A binder at this site has to cover exposed aromatic and aliphatic side chains while accommodating the acidic ones scattered among them, on a surface made mostly of loops. The target is a bacterial choloylglycine hydrolase/NAAA C-terminal domain-containing protein, and the binder is a 74-residue minibinder that meets it with two helices. All structures and outcomes here come from computation, and none has been measured in an experiment.

Target sequence: MCTRFVYRGDNIITGFNFDIDIVEWNHKIINTKDCFYIGIMRPDGMRHSYHGVNRNGNVGTLLYVHGNLSGTYQDSKDCITIADLVEQFIQAEVSFDDVLQILKERKIVYAADATMQAMLSDKHGRTLVVEPGIGWREDEGRYSLITNYSILAPESTRPFVVPEDDRYEKASKMLDICGNYFTVNNAFSILQAVCQEGIWATRVSFVYSAEENAVYYVQNNNFSQIEKYKFWNL

Starting binder sequence: SFEVFIRRRLNQLMDFQRLVVSEYGLTAKNLRFLEEELHAFKKEVRKNAFTEEEVDALVEEFEAFLVAYAESLQ

Computed backbone of the complex, before any changes:
């Protein structure tokens, strides 16, 4: 159960809460000279970049969603999984413009074992919402926000809305009142307000600042201990 | 692979649980109880060397429990 936003003020600021059941998902924060990402262990024995930031400002995140039949996994050359697309974007194997071309030419499907939707953004604040089996949209305006329900076809996920899950509404209200000067601290205030505990506890919260080309992050809701990863221009 | 099977099947069970909660108008407190039960179920299924057929049978038993629980609250 995740929260992802992009705020397009004087700076481009991205926020993400990674809320998972650790019985199902094994994660580790991975820092390289080119990437900051939450590496998810997969059956191939490798950690995949499903949530992260490339030094070029590519930000990709996957969020659980109730699956629709039209997005069902297919092993076909005409298809690409949303997980593979996001990983290629985080690794800068494809640009934002390449993703747009892929979305026009190929069917986007779920991974075989998990139904997920995505938000992809760049350092310029360009943002894509991609919902396998439903569609995609280049998003515009002051901010973009998704959680674990469809925004392109809300009725498709309405029966699966968790009672009292107010994360979208709460984050939206906080984002609505922000002005042009939106900071890393503003982003963490939002992430803290909608963070979760228990089985779906927020394990990692991260904020990308495009002006700084830096990632700020928090582990296990410890918002008093903000860590920083800077992409140096060496 | 078996990991692909089991994750998909447990994910479908979680979706079914959410659907039962919505259809029967269960509370957030009821959902928290059911989430604890599902979490324990996932641990048990993953701990043991069950076959795909055995996992399917256990999931079906859990689905029946979910419906019976929801009906008992009406």
């Amino acid at each position: 159960m995740c929260t992802r936003f992009v705020y397009r003020g004087d700076n481009i600021i991205t926020g993400f809460n990674f809320d998972i059941d650790i019985v199902e998902w094994n994660h580790k924060i991975i820092n390289t000279k080119d990437c900051f990402y939450i590496g998810i262990m997969r059956p191939d024995g490798m950690r995949h970049s499903y949530h992260g930031v490339n030094r070029n400002g590519n930000v990709g995140t996957l969020l659980y969603v109730h699956g629709n039949l039209s997005g069902t996994y297919q092993d076909s050359k005409d298809c690409i999984t949303i997980a593979d697309l996001v990983e290629q974007f985080i690794q800068a194997e494809v640009s934002f413009d390449d993703v747009l071309q892929i979305l026009k030419e190929r069917k986007i499907v779920y991974a075989a074992d998990a139904t997920m939707q995505a938000m992809l953004s760049d350092k310029h604040g360009r943002t894509l919402v991609v919902e396998p089996g439903i569609g995609w949209r280049e998003d515009e305006g002051r901010y973009s926000l998704i959680t674990n329900y469809s925004i392109l076809a809300p009725e498709s996920t309405r029966p699966f809305v968790v009672p009292e899950d107010d994360r979208y509404e709460k984050a939206s209200k906080m984002l609505d009142i922000c002005g042009n000067y939106f900071t890393v601290n503003n982003a963490f205030s939002i992430l803290q307000a909608v963070c979760q505990e228990g089985i779906w506890a927020t394990r990692v919260s991260f904020v990308y600042s495009a002006e700084e080309n830096a990632v700020y992050y928090v582990q296990n809701n410890n918002f008093s201990q903000i860590e920083k990863y800077k992409f140096w221009n060496l | 692979s078996f990991e692909v099977f089991i994750r998909r099947r447990l994910n479908q069970l979680m979706d079914f649980q959410r659907l039962v909660v919505s259809e029967y108008g269960l509370t957030a407190k009821n959902l928290r109880f059911l989430e604890e039960e599902l979490h324990a179920f996932k641990k048990e299924v993953r701990k043991n060397a069950f076959t795909e057929e055995e996992v399917d049978a256990l999931v079906e038993e859990f689905e029946a429990f979910l419906v019976a629980y929801a009906e008992s609250l009406q």

The starting design is the first running best. The first variant makes the replacement R18->L in helix 1, where the arginine lies against the target's F160 and V162. It ranks far lower, and no reliable bound arrangement is predicted. Leucine may be too short to cover this patch as arginine does, or the polar tip may matter.

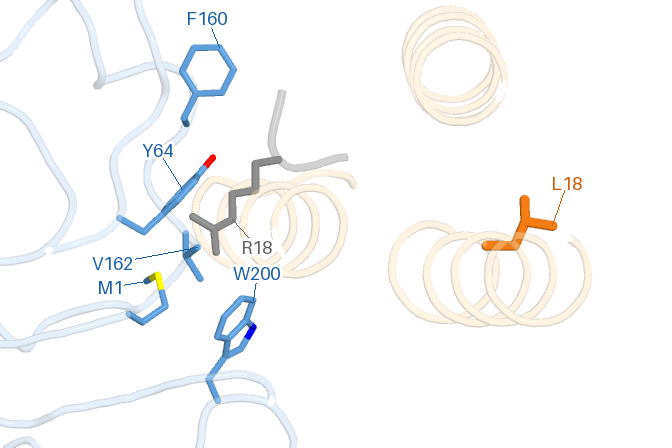
R18->L is overlaid on the earlier pose, with the old side chain gray, the new one orange, and target residues including F160 and V162 blue. Dashes in these pictures mark polar contacts in a single prediction; the discussion ignores those that don't recur across predictions.

In helix 2, E36->L replaces a glutamate that only grazes the target's I199. This variant is expected to be a much weaker binder. Its placement on the target is uncertain, and so small an original contact does not explain the loss.

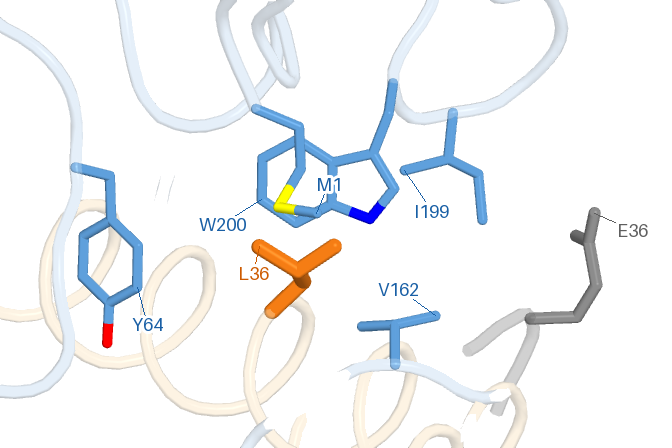
E36->L is overlaid on the earlier pose near the target's I199 and W200.

A28->Y changes a helix 2 alanine that rests against the target's E164. The design ranks much worse and has no dependable docked structure. A plausible reading is that this close approach leaves no room for an aromatic ring.

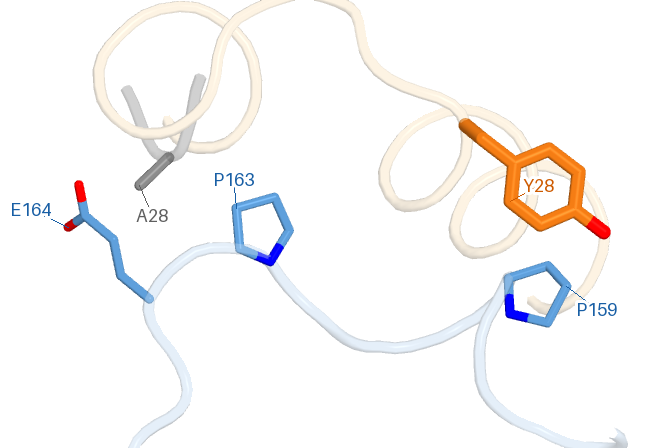
A28->Y is shown on the earlier pose with the target's P159, P163 and E164.

Near the start of helix 1, V4->A shortens a valine that touches the target's A112 and D113. The variant is predicted to bind far more weakly, and the complex cannot be modelled with confidence. The valine's branched side chain may help seat this end of the helix.

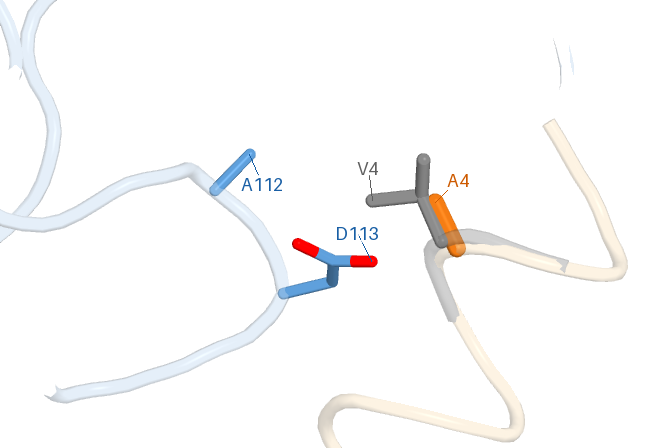
V4->A is laid onto the earlier pose beside the target's A112 and D113.

The next variant combines R8->K and D15->P in helix 1. R8 brushes the target's A112 and D113, while D15 hydrogen bonds to the target's Y64 and H66 and lies against H66 and F160. Together the replacements rank far lower. K8 keeps the faint contacts, but P15 retains only packing against H66, and the binder's R7 loses its bonds to the target's E24. Proline is the likelier cause, since it removes the hydrogen bonds and tends to distort a helix, though neither replacement is tested alone.

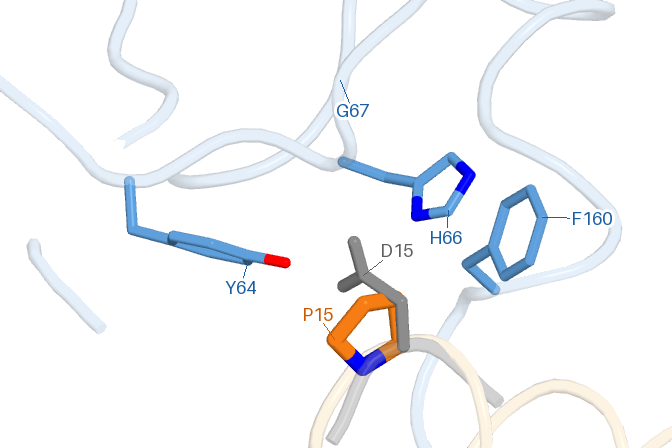
D15->P is shown with the target's Y64, H66, G67 and F160.

R46->L, in helix 2, replaces an arginine that lies along the target's E24 and forms a salt bridge with it. This variant ranks higher and becomes the running best. Leucine still touches E24, without the charge pair. Elsewhere the binder's N11 gains a hydrogen bond to the backbone of target T115, its V4 trades target D113 for P43, and its K42 reaches target V23. The binder's R7 loses its salt bridges to target E24 and D113. The benefit may come from a small reseating of the whole binder, and exposed salt bridges often contribute little because water competes for the charges.

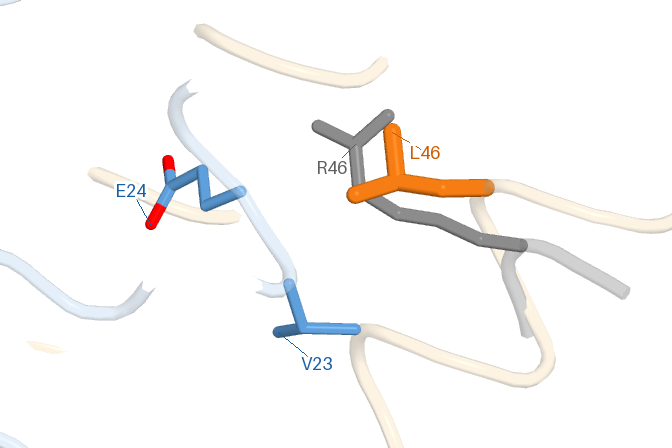
R46->L appears beside the target's V23 and E24.

With L46 carried forward, N11->Y replaces the helix 1 asparagine that hydrogen bonds to the side chain and backbone of the target's T115. The result ranks worse. Tyrosine reaches the target's W25, Y64 and A114 but gives up those bonds, which suggests that added packing does not repay the loss of a well-matched polar pairing.

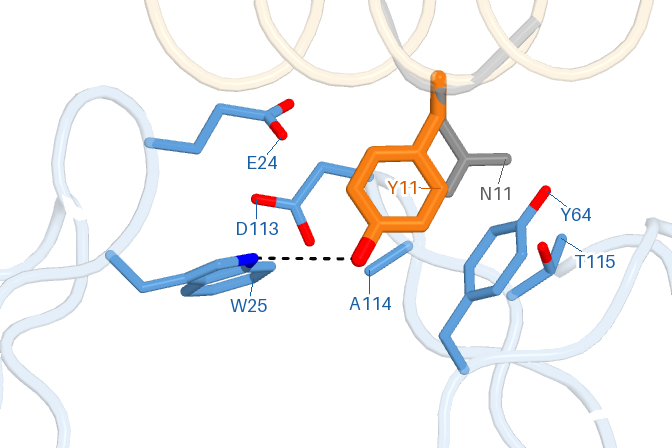
N11->Y is drawn among the target's W25, Y64, A114 and T115.

L31->Y alters a helix 2 leucine that, in the running best, contacts the target's V162. The variant is predicted to bind more tightly and takes over as the running best. Tyrosine covers both V162 and the neighbouring P163. Aromatic faces pack well against proline rings, which probably accounts for the gain.

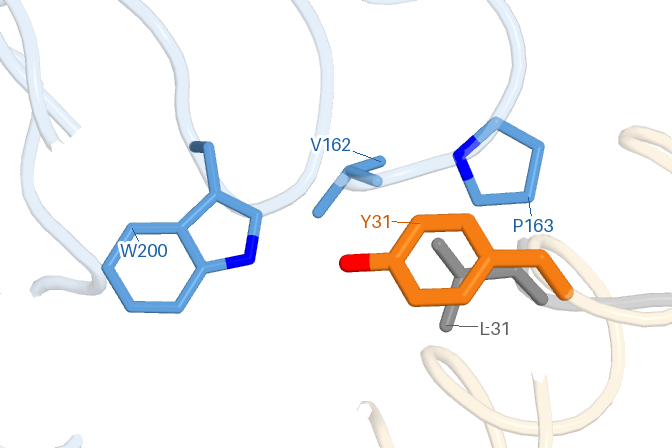
L31->Y is shown with the target's V162, P163 and W200.

On the design carrying Y31 and L46, M14->F and R18->Y are made together in helix 1. M14 sits against the target's Y64 and W200, and R18 against its Y64, F160 and V162. The pair ranks far worse, with no trustworthy model of the complex. The two effects cannot be separated, although the earlier leucine variant at position 18 casts suspicion on losing the arginine.

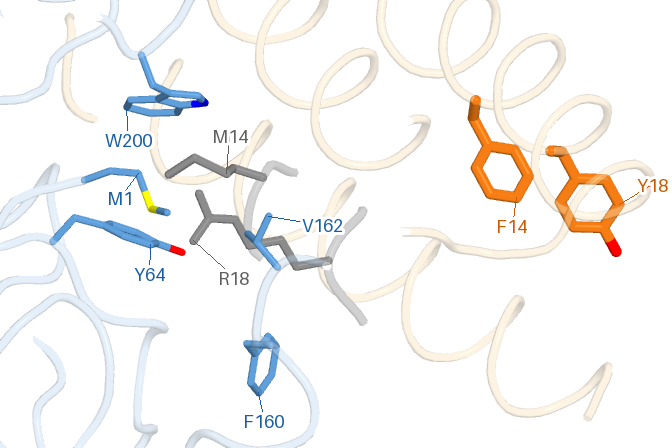
M14->F and R18->Y are overlaid on the earlier pose near the target's Y64, F160, V162 and W200.

H39->R replaces a helix 2 histidine that hydrogen bonds to the target's D21 and nestles against its V23 and I199. A much weaker binder is expected. Arginine keeps the packing but loses the bond to D21, and the binder's V4, R7 and N11 also shed contacts. The acid apparently needs a partner of the right length and geometry, which positive charge alone does not supply.

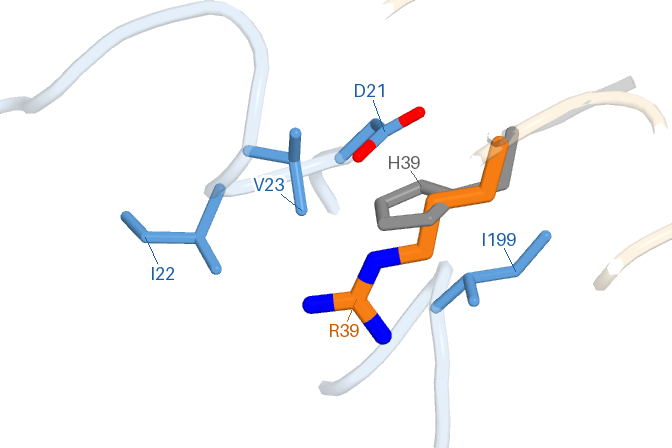
H39->R appears with the target's D21, V23 and I199.

One turn earlier in the helix, E35->P replaces a glutamate that accepts a hydrogen bond from the target's W200. The variant ranks far lower and cannot be placed reliably on the target. Proline cannot make that side-chain bond and may also kink helix 2, so either effect could be responsible.

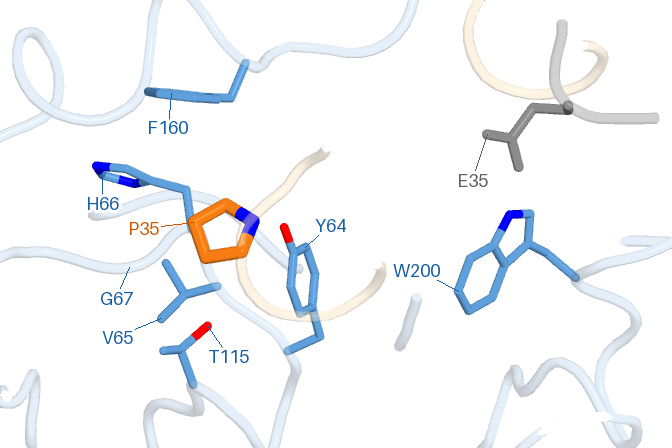
E35->P is laid onto the earlier pose with target residues including Y64 and W200.

K42->Y exchanges a helix 2 lysine that forms salt bridges with the target's D21 and E24. The ranking is essentially unchanged, and the running best keeps lysine. Tyrosine finds no consistent partner, while in helix 1 the binder's R18 gains a hydrogen bond to target Y149, its N11 and D15 gain packing, and D15 loses its bond to target Y64. Either the salt bridges are worth little or these shifts offset their loss.

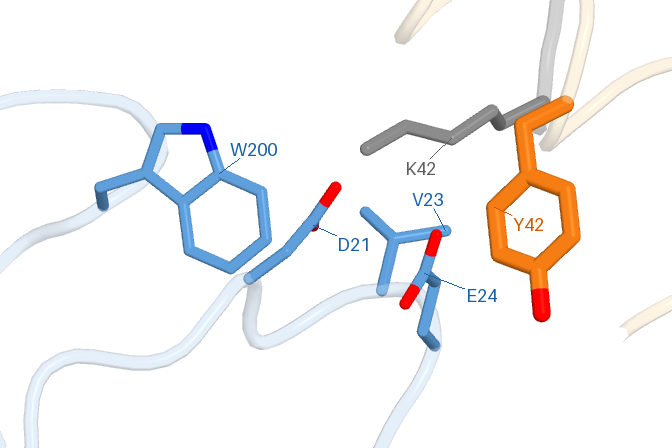
K42->Y is drawn near the target's D21, V23 and E24.

M14->W enlarges the helix 1 methionine that touches the target's Y64 and W200. It is predicted to bind about as tightly as the running best and is not carried forward. Tryptophan adds contacts with the target's M1 and H66, and the binder's R18 bonds to the backbone of target F160, but its D15 loses the bond to Y64. There seems to be room for a large ring, with gains and losses roughly cancelling.

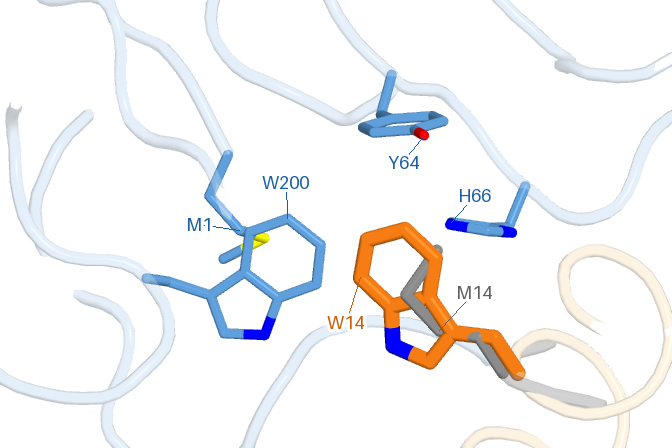
M14->W is shown among the target's M1, Y64, H66 and W200.

Further along helix 1, L19->W replaces a leucine lying against the target's F160. The variant ranks about the same, so leucine stays. Tryptophan touches only that same residue, and its extra surface presumably goes unused.

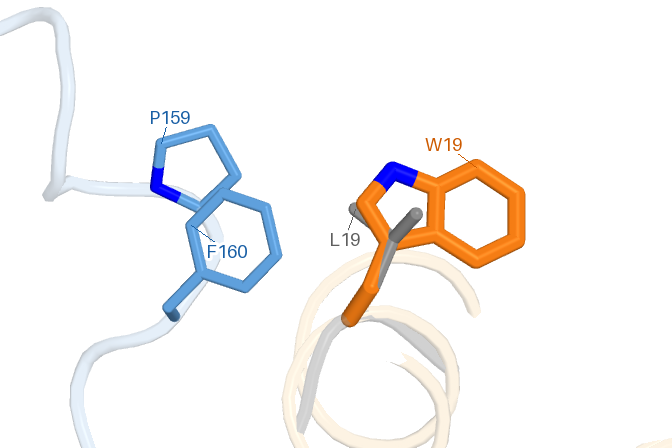
L19->W appears beside the target's P159 and F160.

F5->H and E36->T come together. F5 in helix 1 has no persistent contact with the target, and E36 in helix 2 now rests against the target's I199. This variant ranks better and becomes the running best. H5 also lacks a steady partner, T36 only skims I199, and the binder's R8 now lies against target D113. These contacts do not clearly explain the gain, and neither replacement can be credited alone. They do suggest that the earlier result with leucine at position 36 reflects something other than a strict need for glutamate.

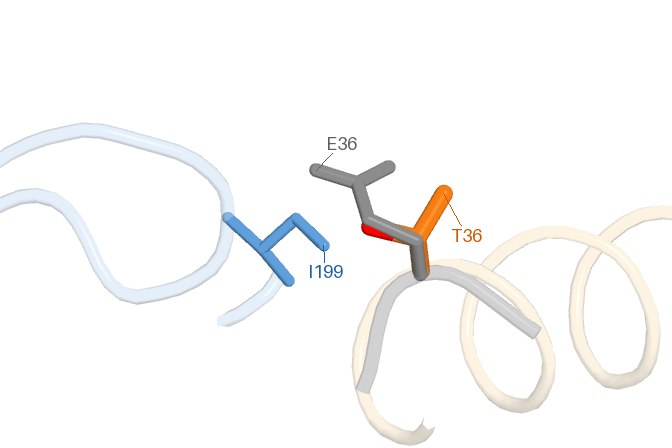
E36->T is shown next to the target's I199.

K43->L replaces a helix 2 lysine that touches the target's V23. Predicted binding hardly changes, and lysine is retained. Leucine keeps the contact, the binder's L46 also reaches V23, and its R8 slips off target D113. The hydrocarbon part of lysine probably already provides what V23 can use.

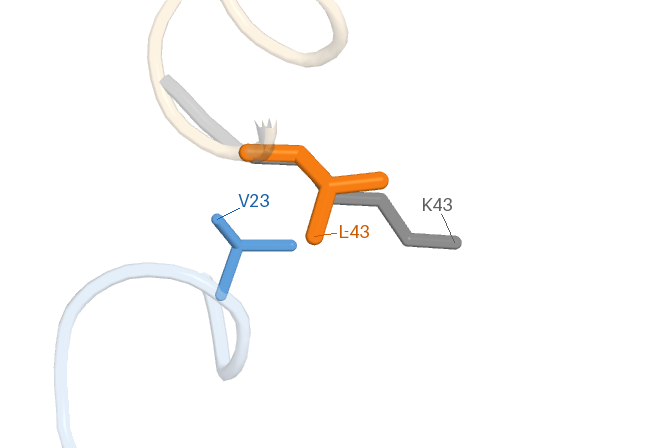
K43->L is drawn beside the target's V23.

The best design overall carries F5->H, L31->Y, E36->T and R46->L. It ranks far higher than the starting design, and its interface is predicted with confidence.

Final binder sequence: SFEVHIRRRLNQLMDFQRLVVSEYGLTAKNYRFLETELHAFKKEVLKNAFTEEEVDALVEEFEAFLVAYAESLQ

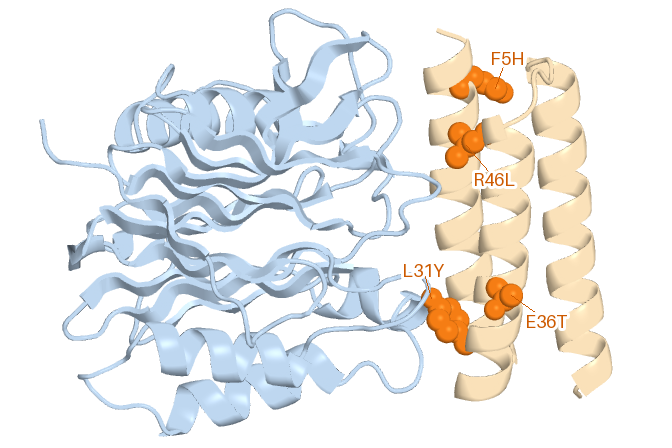
The whole final complex shows the target in pale blue and the binder in pale orange, with side chains that differ from the start as orange spheres.

The predictions favor a binder that combines closely fitted polar groups with coverage of the target's nonpolar patches. The polar positions are the binder's N11 against target T115, D15 against target Y64 and H66, E35 against target W200, and H39 against target D21, although the evidence for D15 and E35 comes only from proline variants. Over the target's F160, V162 and P163, the predictions favor a long arginine at binder position 18 and an aromatic tyrosine at 31, with leucine sufficient at 19. They also prefer valine to alanine at 4, a small residue at 28, and leucine to arginine at 46, while histidine at 5 and threonine at 36 are supported only as a pair.

Binder positions 14, 19, 42 and 43 tolerate the single replacements tried, with no predicted gain. The changes to avoid are proline within either helix, bulkier residues in place of N11, A28 or H39, loss of R18, and leucine at 36. Although the site is acidic, the predictions give no reason to pursue salt bridges at the expense of fit.